# A nanobody against a bacterial plasmid stabilization protein

The starting design is a nanobody that lies across a largely helical face of its target, a bacterial plasmid stabilization protein. All structures and effects on binding described here come from computational prediction, not from experiment.

Target sequence: MSFEVRFTEEALDDLERLNAFKLQQAGFDLVQARASLKAIDRGIALLETSPFACRRAEGGDAFLRELVIGFGASGYVVLFEIEDAATVTVLAVRHQREDDYR

Starting nanobody: QVQLVESGGGLVQPGGSLRLSCVASGFTSSGNKPSFMGWFRQAPGKEREGLSLIRVRDPDDTSYSDSVKGRFTISRDNAKNTVYLQMNSLKPEDTAVYYCVALRFTYSDLYAYWGQGTQVTVSS

Predicted complex (target, then binder):
């Protein structure tokens, strides 16, 4: 079974913001920035096959889920919704240490 | 094809100021439009270092390395597709070739496009 993974404009903006922040903290190290994107890509691949394996998001129903992606000393949390039997929509992305989504 | 052309480099005394410009062209579709533009530099015998980024969609979203924060200011003129680096309080250690960069993030990768560089020399 395979799901199509879609991104809201807000989720894409979250990724841009997080990547700019990561670059600044890493002294604008483009190699490290690329590595963090590959970690995100590998995590997104889990949503294509096993979105129900991810934990439920706090305050949501069984179709609102979070994917935790580890990378180095910190990572990402991806908020997504399982729309139907074939579609997952990524709604927001945050740093693992952030308390909520923007 | 994507091109970035820097200008505004030159010789300046310590404590002086320079303003670099970078004109971007060749971003012909939304699929290759950059997410950020910015500046890196490379001094002789040193590795290239990042200085500043500005978000193309939100020019108030800027970032700086600790080495230039407070002295350098990045800005963008959307109408002219041009990014600027205002460099104040210049020191001899700022002597380097300055490169404009355009960064395009996708969810899975990062593409970097570089200008040819412009020389900045700070000496008494």
């Amino acid at each position: 079974m395979s799901f199509e993974v879609r991104f809201t404009e807000e989720a894409l903006d979250d990724l841009e913001r997080l990547n700019a922040f990561k670059l600044q903290q890493a002294g604008f190290d483009l190699v490290q920035a690329r590595a963090s994107l590959k970690a995100i890509d590998r995590g997104i691949a889990l949503l294509e096959t096993s979105p129900f394996a991810c934990r439920r998001a706090e305050g949501g129903d069984a179709f609102l889920r979070e994917l935790v992606i580890g990378f180095g000393a910190s990572g990402y949390v991806v908020l997504f919704e399982i729309e139907d039997a074939a579609t997952v929509t990524v709604l927001a992305v945050r740093h693992q240490r952030e308390d909520d989504y923007r | 094809q994507v091109q970035l052309v820097e200008s505004g480099g030159g010789l300046v005394q310590p404590g002086g100021s320079l303003r670099l410009s970078c004109v971007a062209s060749g971003f012909t579709s939304s699929g290759n439009k950059p997410s950020f533009m910015g500046w890196f530099r490379q001094a002789p015998g040193k590795e290239r270092e990042g200085l500043s980024l500005i978000r193309v969609r939100d020019p108030d979203d800027t970032s700086y390395s600790d080495s230039v924060k407070g002295r350098f200011t990045i800005s963008r003129d959307n109408a002219k597709n041009t990014v600027y680096l205002q460099m104040n309080s210049l020191k001899p250690e700022d002597t380097a070739v300055y490169y404009c960069v355009a960064l395009r993030f996708t969810y899975s990768d990062l593409y970097a496009y570089w200008g040819q560089g412009t020389q900045v020399t700070v000496s008494s």

Residues are numbered sequentially along each chain, without an antibody numbering scheme. In CDR1, S35 and F36 rest against target E16, while the CDR2 arginines R55 and R57 meet an acidic patch formed by target E9, D13 and E16. Binder F40, L53, L103 and W114 cover the hydrophobic target residues L23, F28 and L30. Residues 105 to 110 of CDR3 reach target F7, N19 and the helix bearing R34, L37, K38 and D41.

## CDR3 along the target helix

In the Y107R/S108R mutant, predicted recognition of the target is better than in the starting design. R107 keeps the tyrosine's packing against target F7 and adds salt bridges to D41 and E48. Where S108 only rested against target D41, R108 pairs with its charge and makes a backbone hydrogen bond to K38. The added charge pairing plausibly outweighs a lost hydrogen bond between binder Y64 and target Q24. This mutant becomes the running best.

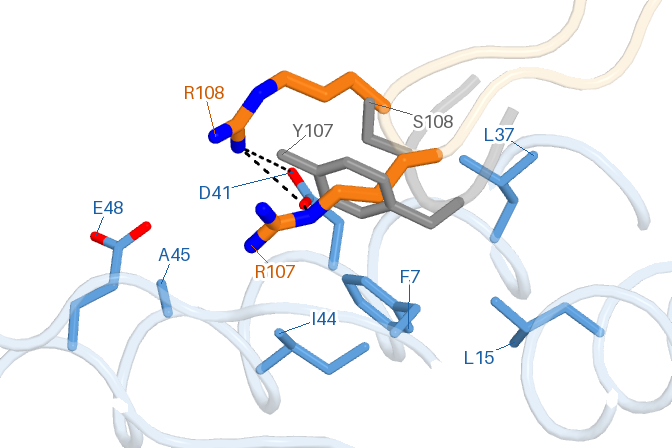
Y107R/S108R near target F7, D41 and E48, with old side chains in gray, new ones in orange and target residues in blue. Only one of the repeated predictions is pictured each time, with dashes for its possible hydrogen bonds; only those that persist from model to model count as bonds in the text.

Given T106M/L110W, binding is expected to diminish. Methionine, like threonine, only grazes target L37, while tryptophan extends the leucine's contacts with L30 and R34 to include L37. Binder R108 loses its hydrogen bond to target K38, so the larger side chains may shift the loop. Neither replacement is kept.

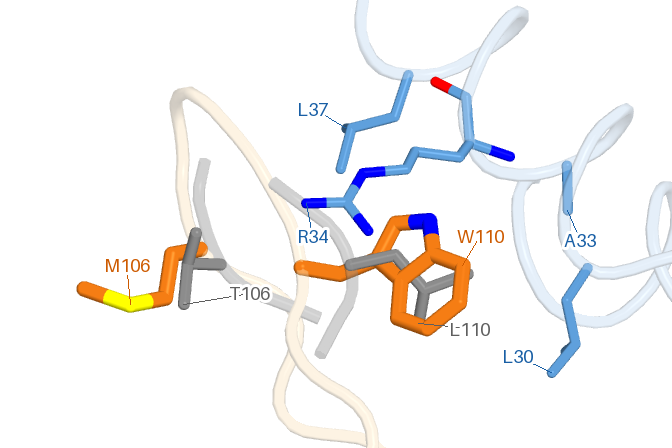
T106M/L110W beside target L30, A33, R34 and L37.

Carrying R55N/L110Q, the nanobody is predicted to bind about as well as the running best, which stays in place. N55 gives up the salt bridge to target E16, and binder R107 loses its bridge to E48. Q110 remains against target R34 and trades packing on L30 for a hydrogen bond to its backbone, which may offset the losses.

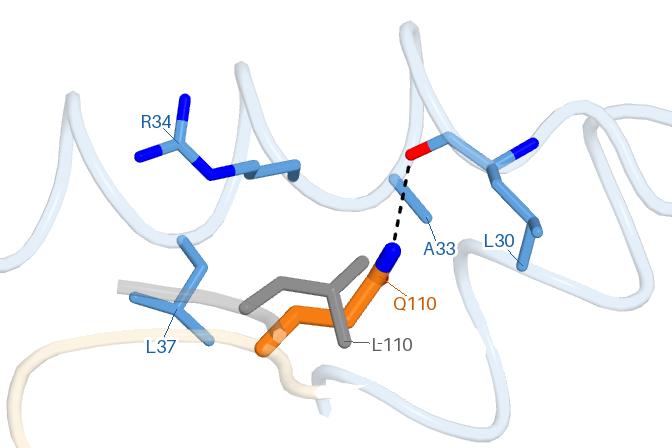
L110Q beside target L30, A33, R34 and L37.

## The charged patches

With R57K/D61E installed, the mutant is modelled as a roughly equivalent binder and is not adopted. In the running best, R57 pairs with target D13 and E16, whereas lysine keeps only D13. D61 has no stable contact, and E61 just brushes target R17. The bridge from position 57 to E16 therefore seems dispensable.

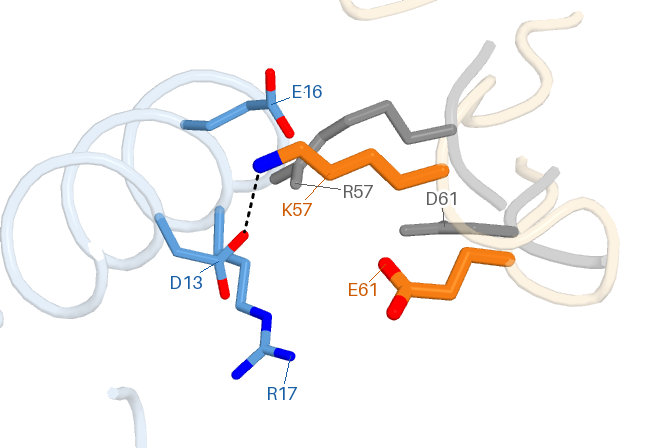
R57K/D61E near target D13, E16 and R17.

In the F36Y/D109E mutant, computed recognition of the target improves. Y36 lies against target E16 and A20 as phenylalanine did, and E109 preserves the salt bridges to R34 and K38, though it no longer packs against K38. Binder F105 shifts from target L23 and L37 toward A20, and binder L110 leaves L30. These contacts do not clearly explain the gain or assign it to either replacement. Both enter the running best.

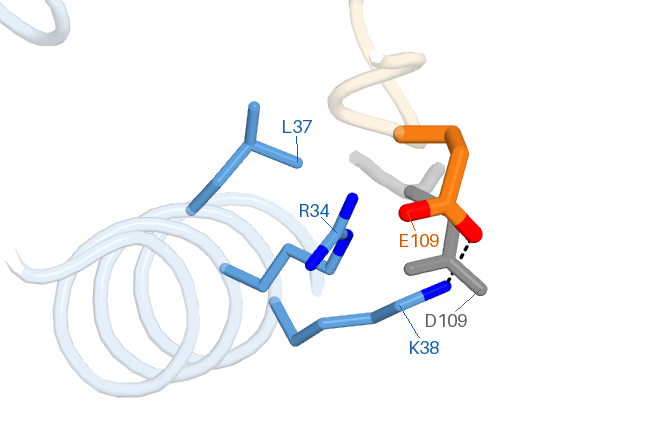
D109E beside target R34, L37 and K38.

## The hydrophobic patch and the surface around target F7

Given L103E/T106F, expected binding is greatly diminished, and the mutant is dropped. Beforehand, L103 sits against target L30 and T106 grazes L37. The mutant cannot be placed reliably on the target, so its contacts are unknown. Burying a carboxylate against leucine is a likely cost, although F106 may contribute.

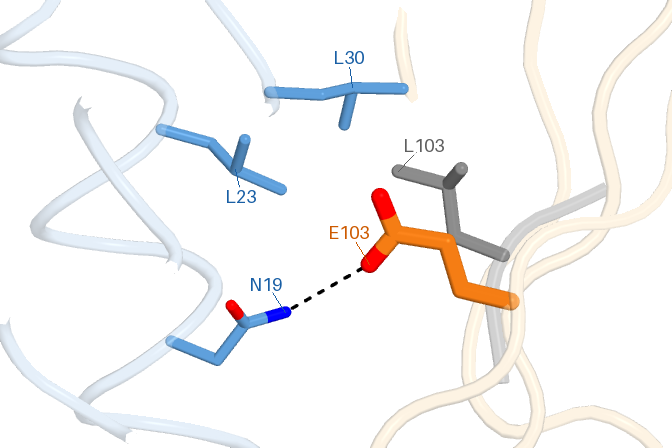
L103E with target N19, L23 and L30.

Carrying T106L/L110F, the nanobody is predicted to be a much weaker binder than the running best. Position 106 stays at the fringe of target L37. F110 keeps the backbone hydrogen bond to target R34 and spreads over L30, A33, R34 and L37, but binder L103 leaves L30, and R108 and E109 lose their bonds to K38. The new packing may come at its neighbours' expense, and the pair is discarded.

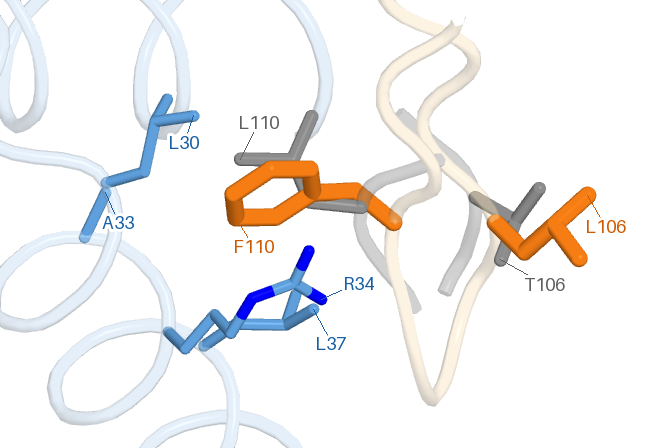
T106L/L110F beside target L30, A33, R34 and L37.

With R107Y/E109D installed, restoring the starting residues at both sites, the mutant is modelled as an inferior binder. Y107 contacts target F7 and I44 but cannot form the arginine's salt bridge to D41. The shorter D109 loses the bridges to target R34 and K38, although aspartate made them in an earlier background. Lost charge pairing is the likely cause, and R107 and E109 stay.

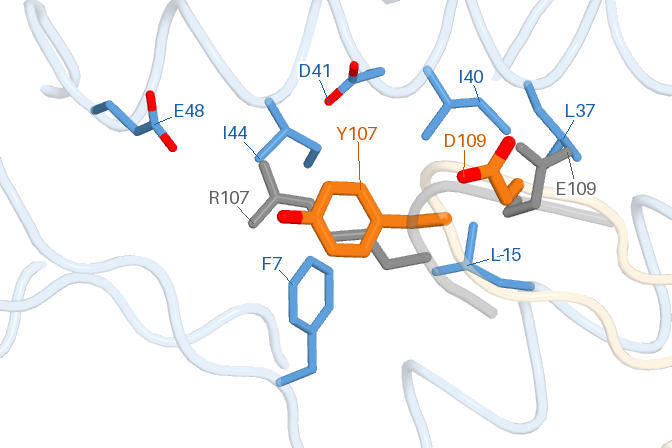
R107Y/E109D near target F7, L37, D41 and I44.

In the L53N/L103V mutant, predicted recognition is far poorer. N53 still meets target F28 but loses L23, and V103 scarcely reaches L30, against which the leucine packed. Binder S65 also parts from F28. A polar side chain and a shortened one apparently leave the hydrophobic patch poorly covered, and both leucines are retained.

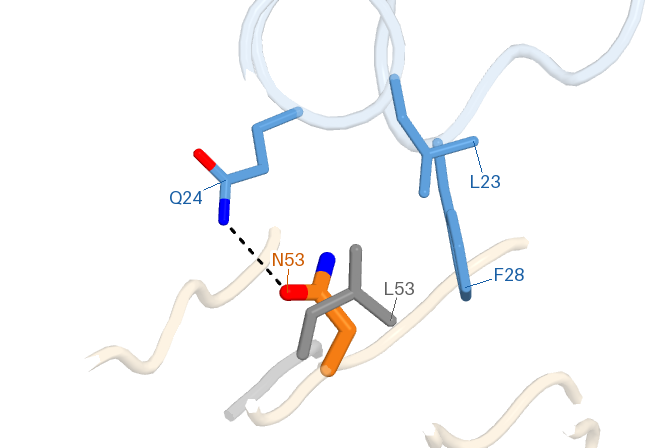
L53N beside target L23, Q24 and F28.

Given S35K/R107M, binding is expected to fall sharply. K35 stays against target E16 but loses the serine's hydrogen bond and, despite its charge, forms no salt bridge. M107 contacts target F7 and L15 but forfeits the bridge to D41, and binder R108 loses its hydrogen bond to K38. Nonpolar contact seems a poor substitute for these interactions. The running best is unchanged.

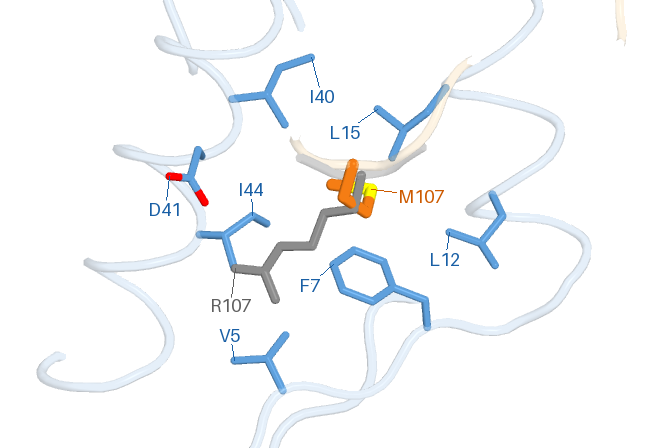
R107M among target F7, L15, D41 and I44.

Carrying S35I/R107T, the nanobody is computed to bind far more weakly than the running best and is set aside. I35 touches target E16 but has no side-chain donor for a hydrogen bond. T107 meets target F7 and L15 without bridging to D41, and the bond from binder R108 to K38 disappears. The same polar losses thus recur with different side chains, which supports their importance without separating position 35 from 107.

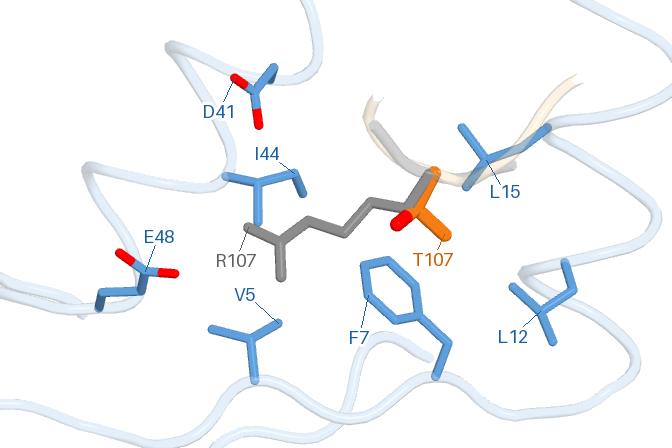
R107T among target F7, L15, D41 and E48.

## The loops around target E16 and R34

With F105I/L110Y installed, the mutant is predicted to be about equivalent to the running best, which stands. I105 keeps the phenylalanine's contacts with target E16, N19 and A20. Y110 retains the backbone bond to target R34, packs broadly from N19 and L23 to L37, and hydrogen bonds to the backbone of N19, a residue that binder T106 now also engages. Binder L103, R108 and E109 lose the same contacts as in T106L/L110F, so the new bonds may compensate. A large ring at 110 can evidently be accommodated.

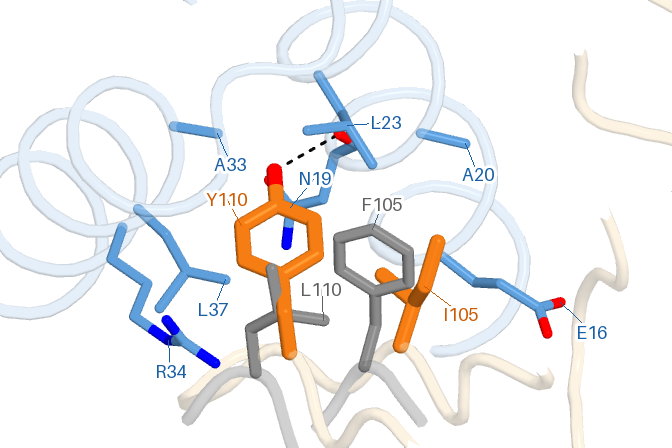
F105I/L110Y near target E16, N19, A20, L23 and R34.

In the F105R/A112W mutant, modelled recognition is much poorer. R105 abandons the packing against target E16, N19 and A20 and only skims L12, L15 and E16. W112 reaches target L23, where alanine merely grazed L30. Binder L103, R107 and R108 lose interactions with target L30, D41 and K38, respectively, suggesting that the added charge or bulk displaces CDR3. Neither replacement goes forward.

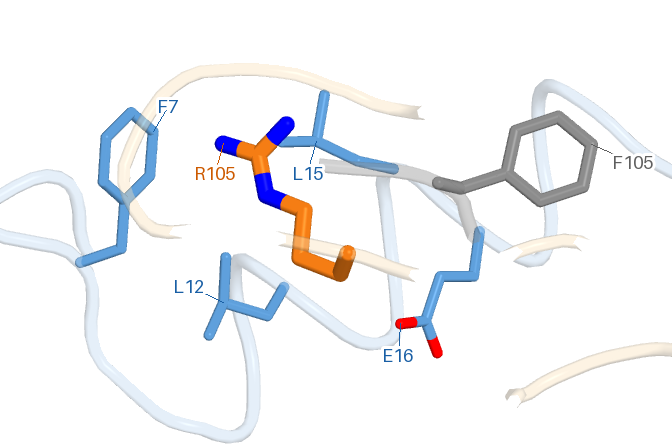
F105R near target F7, L12, L15 and E16, with the old binder superimposed on the new pose.

Given L53P/R55L, expected binding is diminished, and the pair is rejected. P53 keeps target F28 but loses L23, as N53 did. L55 has no lasting contact in place of the bridges to target D13 and E16, and binder S35 also leaves E16. Since the mutant containing R55N held level, the proline may bear much of the cost, though it is not tested alone.

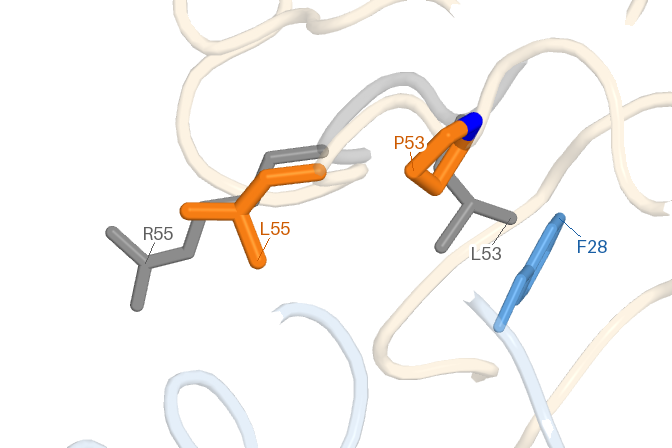
L53P/R55L with target F28, the old binder overlaid on the new pose.

Carrying R107G/E109D, the nanobody is predicted to be a weaker binder than the running best. Glycine loses both the packing against target F7 and the bridge to D41, while D109 again fails to pair with R34 and K38. As with R107Y/E109D, the result points to charge pairing along this helix, and the mutant is not kept.

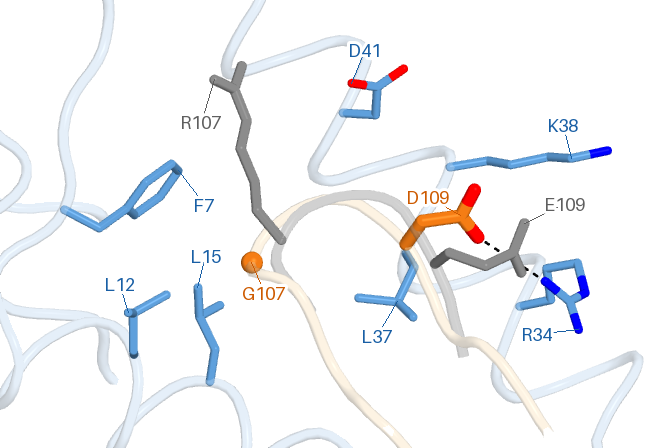
R107G/E109D near target F7, R34, K38 and D41.

With S35K/L110F installed, the mutant is modelled as a far inferior binder and is discarded. K35 again loses the hydrogen bond to target E16, and binder R55 loses its bridge to D13. F110 adds packing against target L30, A33 and R34. Each replacement has already appeared in another strongly disfavored pair, so either or both may be responsible.

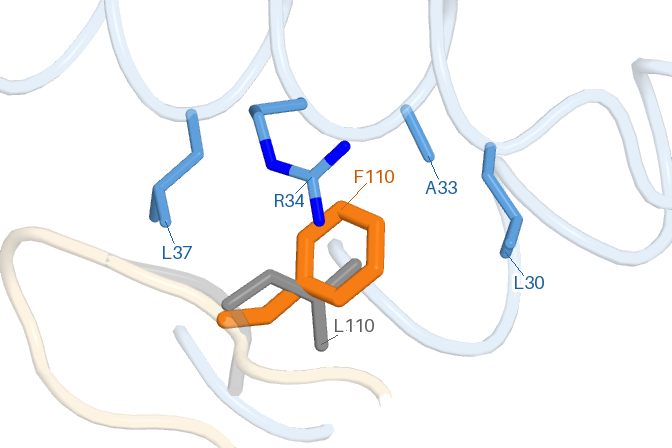
L110F beside target L30, A33, R34 and L37.

In the S35N/D60I mutant, predicted recognition is better, and both replacements join the running best. Like serine, and unlike lysine or isoleucine, N35 hydrogen bonds to target E16 while packing against it. Position 60 makes no persistent target contact as either aspartate or isoleucine. The contacts suggest why asparagine is tolerated but do not explain the gain.

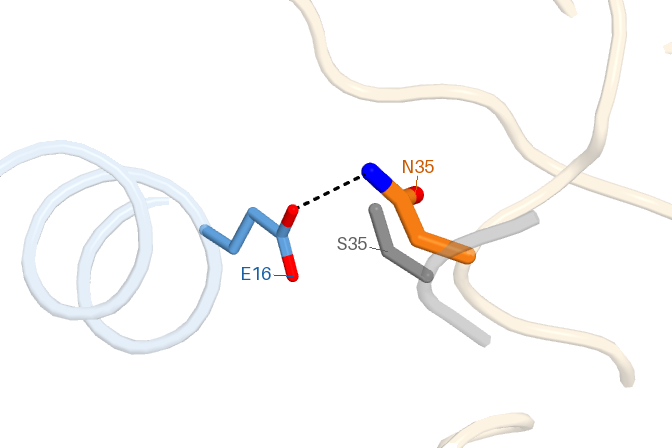
S35N beside target E16.

## The interface as a whole

The best design overall carries S35N/F36Y/D60I/Y107R/S108R/D109E. It is predicted to bind far better than the starting design, through a confidently modelled interface.

Final nanobody: QVQLVESGGGLVQPGGSLRLSCVASGFTSSGNKPNYMGWFRQAPGKEREGLSLIRVRDPIDTSYSDSVKGRFTISRDNAKNTVYLQMNSLKPEDTAVYYCVALRFTRRELYAYWGQGTQVTVSS

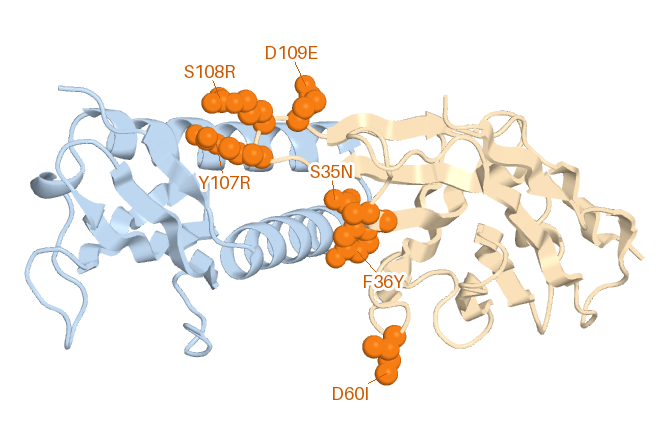
The final complex, with the target in pale blue, the binder in pale orange and side chains that differ from the start as orange spheres.

The predictions favor a CDR3 that complements the target's charges: R107 lying against target F7 and pairing with D41, R108 also pairing with D41, and E109 facing R34 and K38. They favor leucines at binder positions 53 and 103, which cover target L23, F28 and L30 alongside the untested F40 and W114. Near target E16, they favor a small, neutral hydrogen-bonding residue at 35, an aromatic ring at 36, and a hydrophobic residue such as phenylalanine or isoleucine at 105. Binder R55 and R57 suit the acidic patch, although some of their salt bridges appear expendable.

The changes to avoid, on these predictions, are polar or shortened side chains at 53 and 103, lysine or isoleucine at 35, arginine at 105, and loss of the arginine at 107. Extra bulk at 106 and 110 brings no predicted gain, and the mutants that hold level after a change at 110 are those whose new side chain hydrogen bonds to the target backbone. Because every mutant changes a pair of residues, each preference for a single position remains an inference.